# A nanobody against a RelE/ParE family toxin

The nanobody in this study covered a largely helical face of a bacterial type II toxin-antitoxin system toxin of the RelE/ParE family, where hydrophobic side chains lie among charged ones. All structures and binding effects described here were computed, not measured.

Target sequence: MKIVWTQLALADLDAAYNYIAASNPNAAIDIIDHIEKALDQLIKYPEIGQFCRFPGTRELIITRTPFIIPYRVQADQIEILAIIHGARRWSDKL

Starting nanobody, numbered sequentially rather than by an antibody scheme: QVQLQESGGGSVQAGGSLRLSCVASGSGASNLRRDWYRQAPGKQRELVAGISSGGYTGYGDFVKGRFTISRDNAKNTVYLQMDSLKPEDTAVYYCAAKYWDDDGDDDEYWGHGTQVTVSS

Modelled complex:
């Protein structure tokens, strides 16, 4: 079981880093490290995330961060679809 | 307990290059986030570069593409390649490792520092 990133998810990761790093580069690296360790848990427990608004997808809430990661479990891989700031998630639903 | 050992510091003329190394050892030392900080006399310590446990890299604004952080997980070693050095880069450079777990325990480990001196 391996992690595969969509192009959108990679861009989201960079955007999250750059937004935070503008004022606090140390905190930006820390957020990335939290995200990466949460994804290591998905390899062990692919179904730990909650089902989300899109069929066939789950969302992982990243502890100690404002970020949520929608993902999809496939036969031999876990596909990371995006990295979403939790406050934006509610705005997108309106 | 994690221990960090820096090496590779020294004196160089402006425009020159140095490569710093930071070897981690001890229980729990593998695959930690590693950062390089620097402190010049009379200044506050500032982040130079960091590398996440998964290899994502970030740099302080003053680096402007001159430095490159990298890691070799087989050797538990993080490197800082410093090119196009300026006298303003003169400082003590410190390696740091940061650890956290889901139980909320956060630990910070620091090396003793290595001097980098860049002359005009």

In the starting model, the binder's CDR2 lay against target Leu13, Tyr17, Ile32 and Glu36, while CDR1 and CDR3 supplied salt bridges to target Asp30 and Arg64. Each trial changed two binder residues and was compared with the current lead, initially this design.

## CDR2 and its surroundings

The first trial made Asp35→Ile/Gly58→Gln. Binder Asp35, in CDR1, had grazed target Asn26 and Ile29, and Gly58, in CDR2, had grazed target Tyr17 and Ile29. With these changes, the predicted interaction was severely undermined. No reliable pose emerged, and such faint original contacts did not explain why.

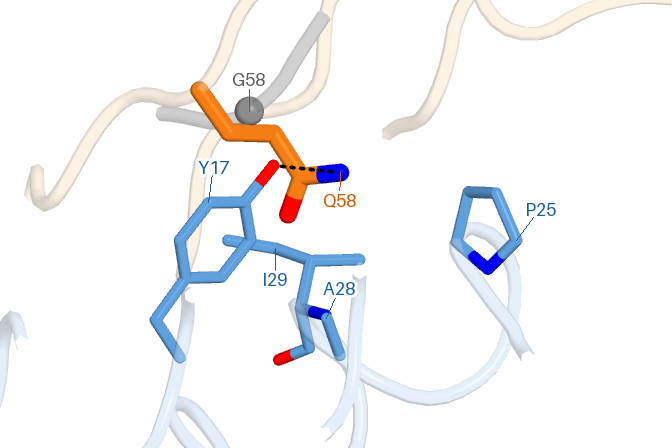
Gly58→Gln near target Tyr17, Pro25 and Ile29, with the old side chain gray, the new one orange and target residues blue. The close-ups each come from a single predicted structure, whose polar contacts are dashed; the text counts only contacts that most of the models share.

Next came Ser52→Glu/Ser53→Asn. These CDR2 serines had hydrogen-bonded to target Glu36 and Asp33, respectively. The computed binding outlook was strongly negative. The variant could not be placed confidently, perhaps because Glu52 brought a carboxylate up to an acidic patch.

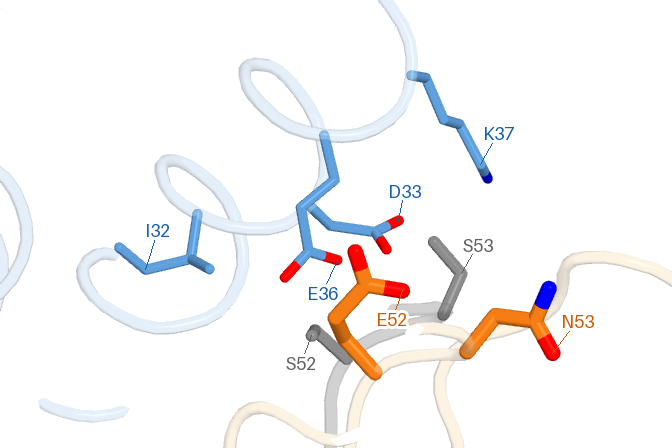
Ser52→Glu/Ser53→Asn, laid onto the earlier pose, beside target Asp33 and Glu36.

In Gly54→Asp/Gly58→Ala, the first glycine had bonded to target Glu36 through its backbone, while the second had little contact. Introduced together, the changes were a major setback for predicted binding. No dependable pose was found; repulsion between Asp54 and target Glu36 was one possible cause.

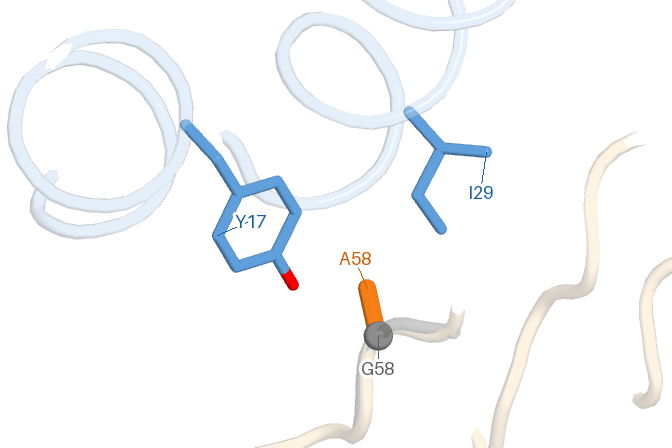
Gly58→Ala, laid onto the earlier pose, near target Tyr17 and Ile29.

Ser52→Thr/Gly54→Tyr altered both CDR2 residues that hydrogen-bonded to target Glu36. This pair strengthened modelled binding and became the current lead. Both bonds survived, Thr52 packed against target Ile32 and Glu36, and Tyr54 lay on target Glu36 and Leu39 while packing against and hydrogen-bonding to Asp40. Binder Ser53 switched from target Asp33 to Glu36. The methyl group and ring probably buried more surface without adding charge.

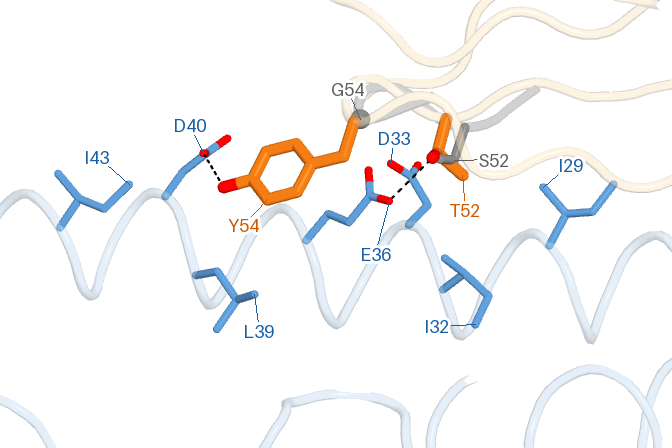
Ser52→Thr/Gly54→Tyr among target Ile32, Glu36, Leu39 and Asp40.

Tyr56→Ala/Tyr59→Gly removed two CDR2 rings. Tyr56 had packed against target Leu13, Tyr17 and Ile32 and hydrogen-bonded to Asp14, whereas Tyr59 only brushed target Tyr17 and Pro25. Owing to these changes, the computed interaction was weakened. Both replacements made only marginal contact, and the vacated hydrophobic patch at position 56 seemed the likelier cost.

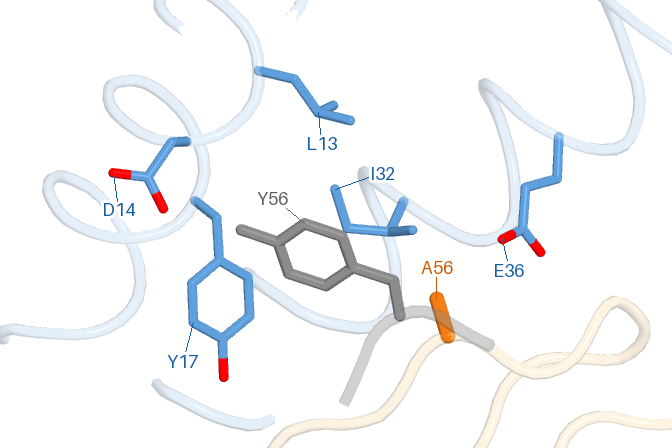
Tyr56→Ala facing target Leu13, Asp14, Tyr17 and Ile32.

## CDR3 alongside CDR2

Trp100→Gln/Gly104→Val changed CDR3, where Trp100 had rested on target His34 and Lys37 and the Gly104 backbone had bonded to target Arg64. The predicted outlook for binding was negative. Gln100 merely skimmed the surface, Val104 held no lasting contact, and binder Asp106 lost its salt bridge to target Arg64. Losing either the ring or the glycine's flexibility could have loosened the loop.

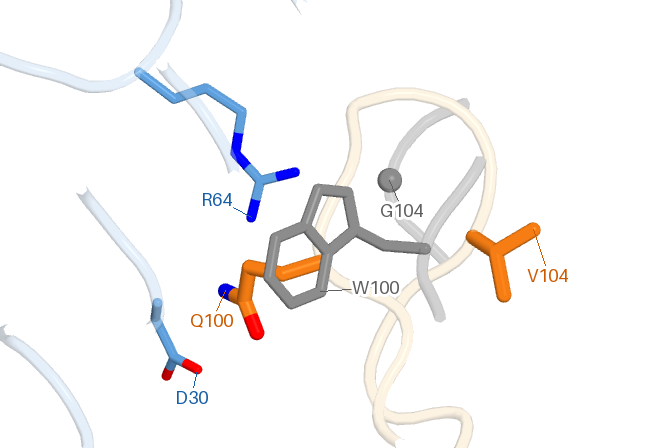
Trp100→Gln/Gly104→Val near target Asp30 and Arg64, with the old binder laid onto the new pose.

Thr52→Ser/Asp106→Ala removed the threonine that packed against target Ile32 and Glu36, and the aspartate paired with target Arg64. In this binder, the combination was a setback for expected binding. Ser52 kept the hydrogen bond to target Glu36 but not the packing, and Ala106 made no stable contact, so either loss could have mattered.

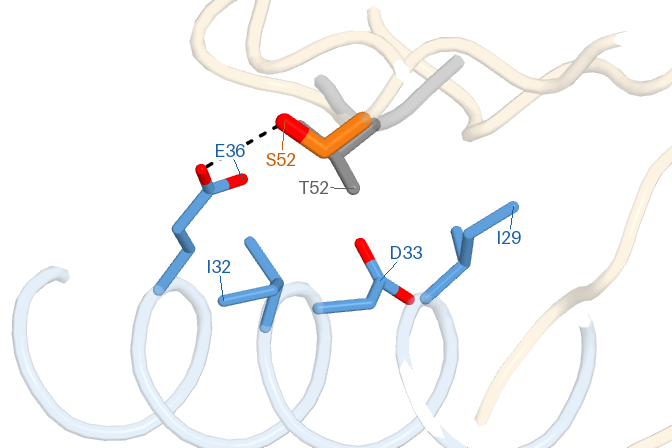
Thr52→Ser beside target Ile32 and Glu36.

Thr52→Ser/Gly58→Met paired the same reversal with a change at the glycine that grazed target Tyr17 and Ile29. It greatly weakened modelled binding, leaving no credible pose. Because Ser52 had supported a pose before, suspicion fell on the long methionine.

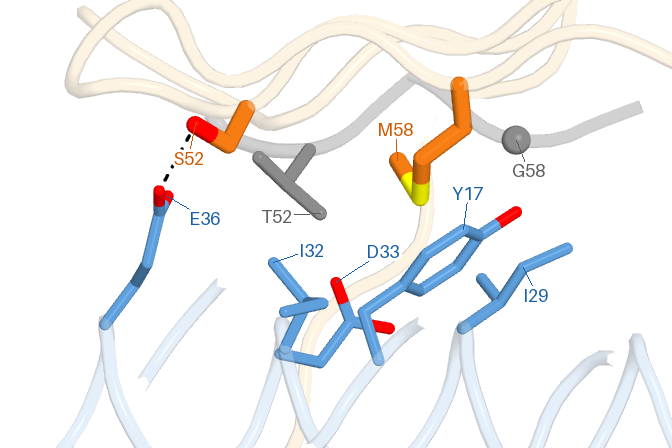
Thr52→Ser/Gly58→Met near target Tyr17, Ile29, Ile32 and Glu36.

Gly50→Gln/Ser53→Gly concerned a CDR2 glycine just touching target Ile29 and a serine bonded to target Glu36 through both backbone and side chain. As a result, the predicted interaction was undermined. Gln50 packed against target Ile29, but Gly53 retained only the backbone bond, and the binder's framework residues Tyr37 and Leu47 lost contacts around target Pro25 and Asn26. The added packing apparently did not repay these losses.

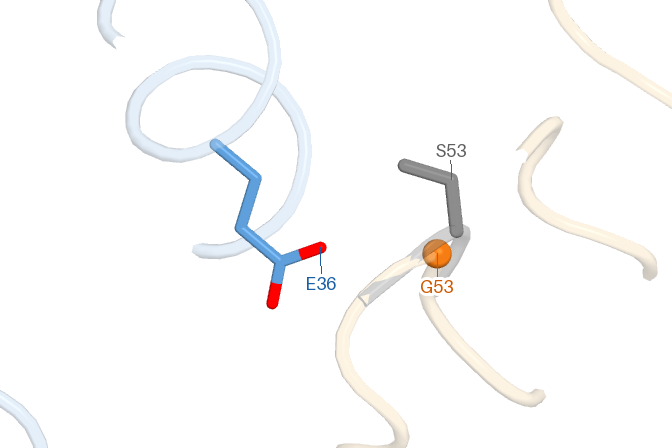
Ser53→Gly next to target Glu36.

Tyr54→Asp/Lys98→Leu replaced the ring covering target Glu36, Leu39 and Asp40, and a CDR3 lysine that hydrogen-bonded to target Asn26 and paired with Asp30. The computed outlook was very poor, with no trustworthy pose. Adding an acid and removing a base plausibly worked against this acidic surface, consistent with the earlier Asp54 variant.

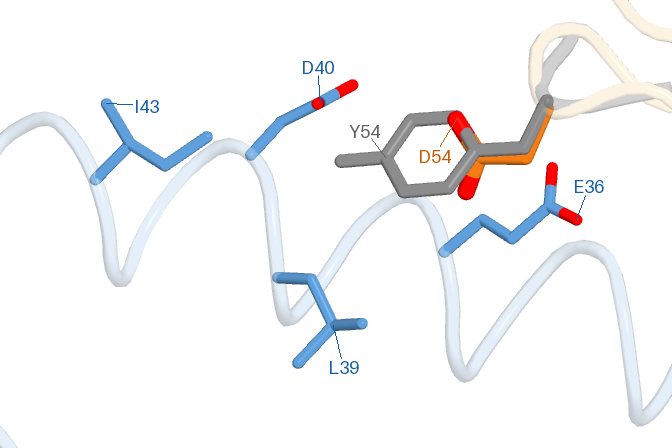
Tyr54→Asp, laid onto the earlier pose, near target Glu36, Leu39 and Asp40.

Gly58→Pro/Trp100→Phe changed the glycine near target Tyr17 and Ile29 and the ring resting on target His34 and Lys37. Introduced into the current lead, the pair improved predicted binding and was carried forward. The pose shifted: Pro58 packed against target Tyr17, Phe100 against target Asp33, Glu36 and Lys37, and Tyr54 reached target Trp5. Binder Arg33 exchanged its salt bridge with target Asp30 for one with Glu36. Proline's compact, rigid ring may have suited a site where the glutamine, alanine and methionine variants fared badly, although its effect was not isolated.

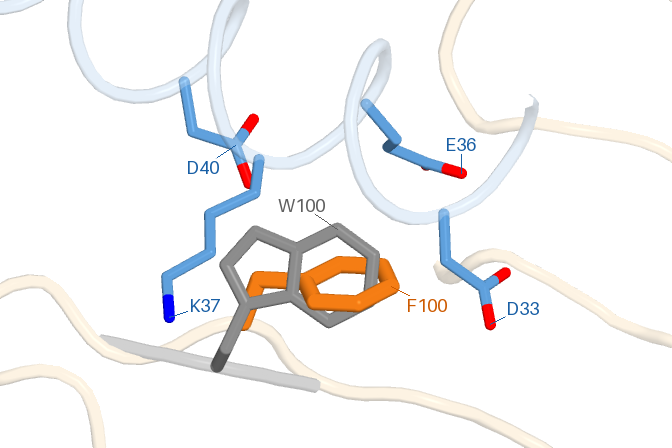
Trp100→Phe beside target Asp33, Glu36 and Lys37, with the old binder laid onto the new pose.

## The acidic patch and its flanks

Arg33→Lys/Thr52→Ile altered the CDR1 arginine that now bridged target Asp33 and Glu36, and a threonine that now only brushed target Ile32 and Glu36. The pair sharply weakened expected binding, and no convincing pose remained. Isoleucine may have been too bulky or nonpolar here, though the contacts did not settle this.

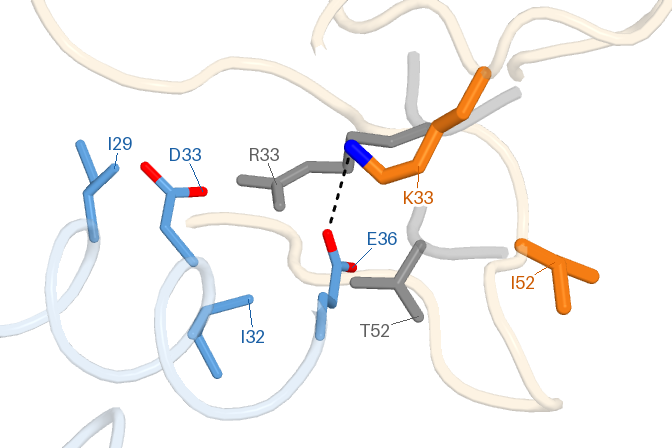
Arg33→Lys/Thr52→Ile near target Ile32, Asp33 and Glu36.

Tyr56→Leu/Asp106→Glu replaced the ring lying against target Leu13, Asp14, Tyr17 and Ile32, and the aspartate now paired with target Lys37. Through these changes, the modelled interaction was badly undermined, with no reliable placement. Leucine could offer neither a flat ring nor the hydrogen bond to target Asp14, which may have been the cause.

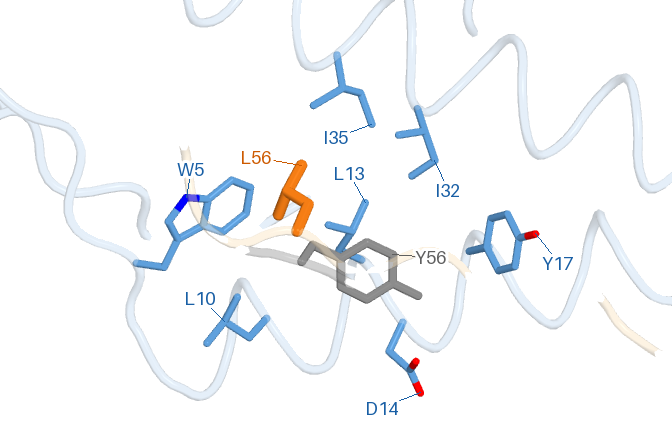
Tyr56→Leu among target Leu13, Asp14, Tyr17 and Ile32.

Arg33→Lys/Asp106→Glu kept the charges of the residues paired with target Asp33 and Glu36 and with target Lys37, respectively. The predicted outlook was about neutral, and the current lead stayed. Lys33 retained the salt bridge to target Asp33 and packed against Ile32 and Glu36, while Glu106 lost its bridge and sat near the like-charged target Asp33. This tolerance suggested that Ile52 and Leu56 had been the main liabilities in the preceding two trials.

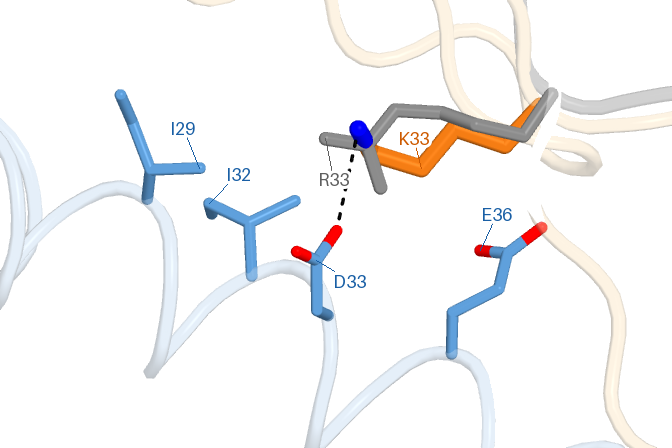
Arg33→Lys beside target Ile32, Asp33 and Glu36.

Phe100→Trp/Asp106→Glu enlarged the ring on target Asp33, Glu36 and Lys37 and lengthened the acid paired with that lysine. The combination was roughly neutral for computed binding and was not retained. Trp100 covered the same residues, while Glu106 had no persistent contact. Either ring therefore seemed adequate, hinting that Pro58 had mattered more in the earlier gain.

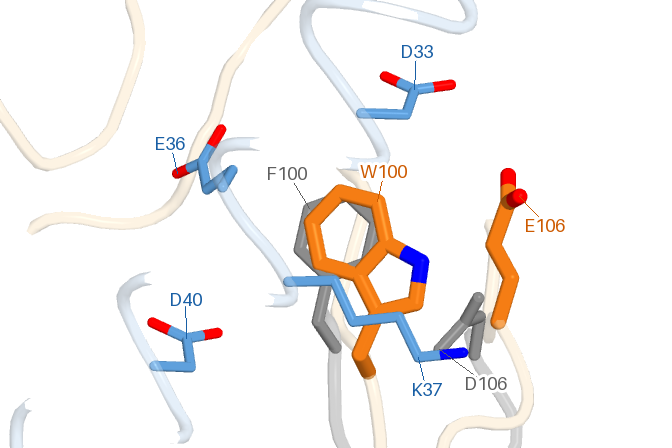
Phe100→Trp/Asp106→Glu near target Asp33, Glu36 and Lys37.

Tyr56→Phe/Gly104→Phe removed the hydroxyl bonded to target Asp14 and replaced a CDR3 glycine that grazed target Lys37. These changes greatly weakened predicted binding. Phe56 kept the tyrosine's packing but lost the hydrogen bond, and Phe104 found no steady partner. The missing hydroxyl, a constrained CDR3, or both could have been responsible.

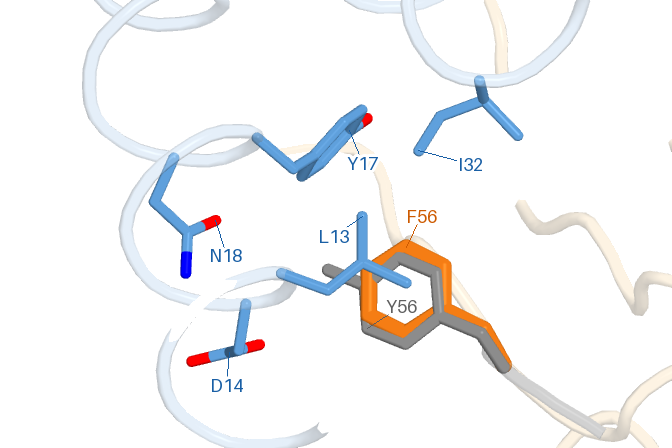
Tyr56→Phe beside target Leu13, Asp14, Tyr17 and Ile32.

## The resulting interface

The best design carried Ser52→Thr/Gly54→Tyr/Gly58→Pro/Trp100→Phe. Its predicted binding was far better than that of the starting nanobody, although the modelled interface was only moderately certain.

Final sequence: QVQLQESGGGSVQAGGSLRLSCVASGSGASNLRRDWYRQAPGKQRELVAGITSYGYTPYGDFVKGRFTISRDNAKNTVYLQMDSLKPEDTAVYYCAAKYFDDDGDDDEYWGHGTQVTVSS

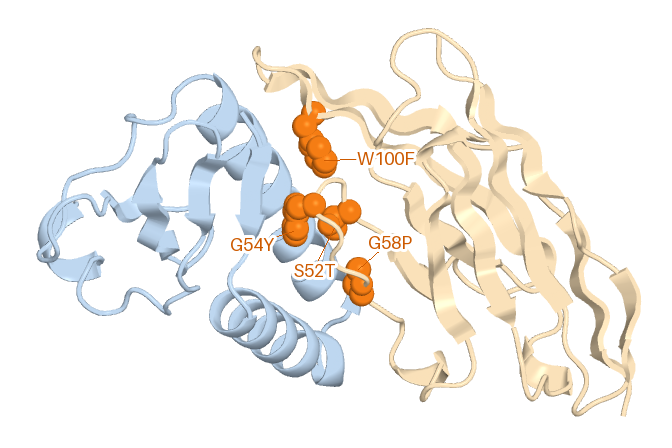
The final complex, with the target pale blue, the binder pale orange and the side chains that differ from the start as orange spheres.

The predictions favored a binder whose CDR2 covered the target's hydrophobic residues: Tyr54 against target Trp5, Leu13, Ile35 and Leu39; Tyr56 against target Leu13, Tyr17 and Ile32, with its hydroxyl on Asp14; and Pro58 against target Tyr17. Small hydroxyl-bearing residues suited binder positions 52 and 53, beside target Glu36.

Target Asp33 and Glu36 were best met by positive charge, from arginine or lysine at binder position 33 and lysine at 98, with phenylalanine or tryptophan at 100 lying over them. Binder Asp102 and Asp106 paired with target Lys44 and Lys37, though the latter bridge appeared dispensable.

The predictions disfavored variants with acids at binder positions 52 or 54, isoleucine at 52, alanine, leucine or phenylalanine at 56, glutamine, alanine or methionine at 58, or bulky replacements for Gly104. Since every change came paired with another, these individual preferences remained inferences.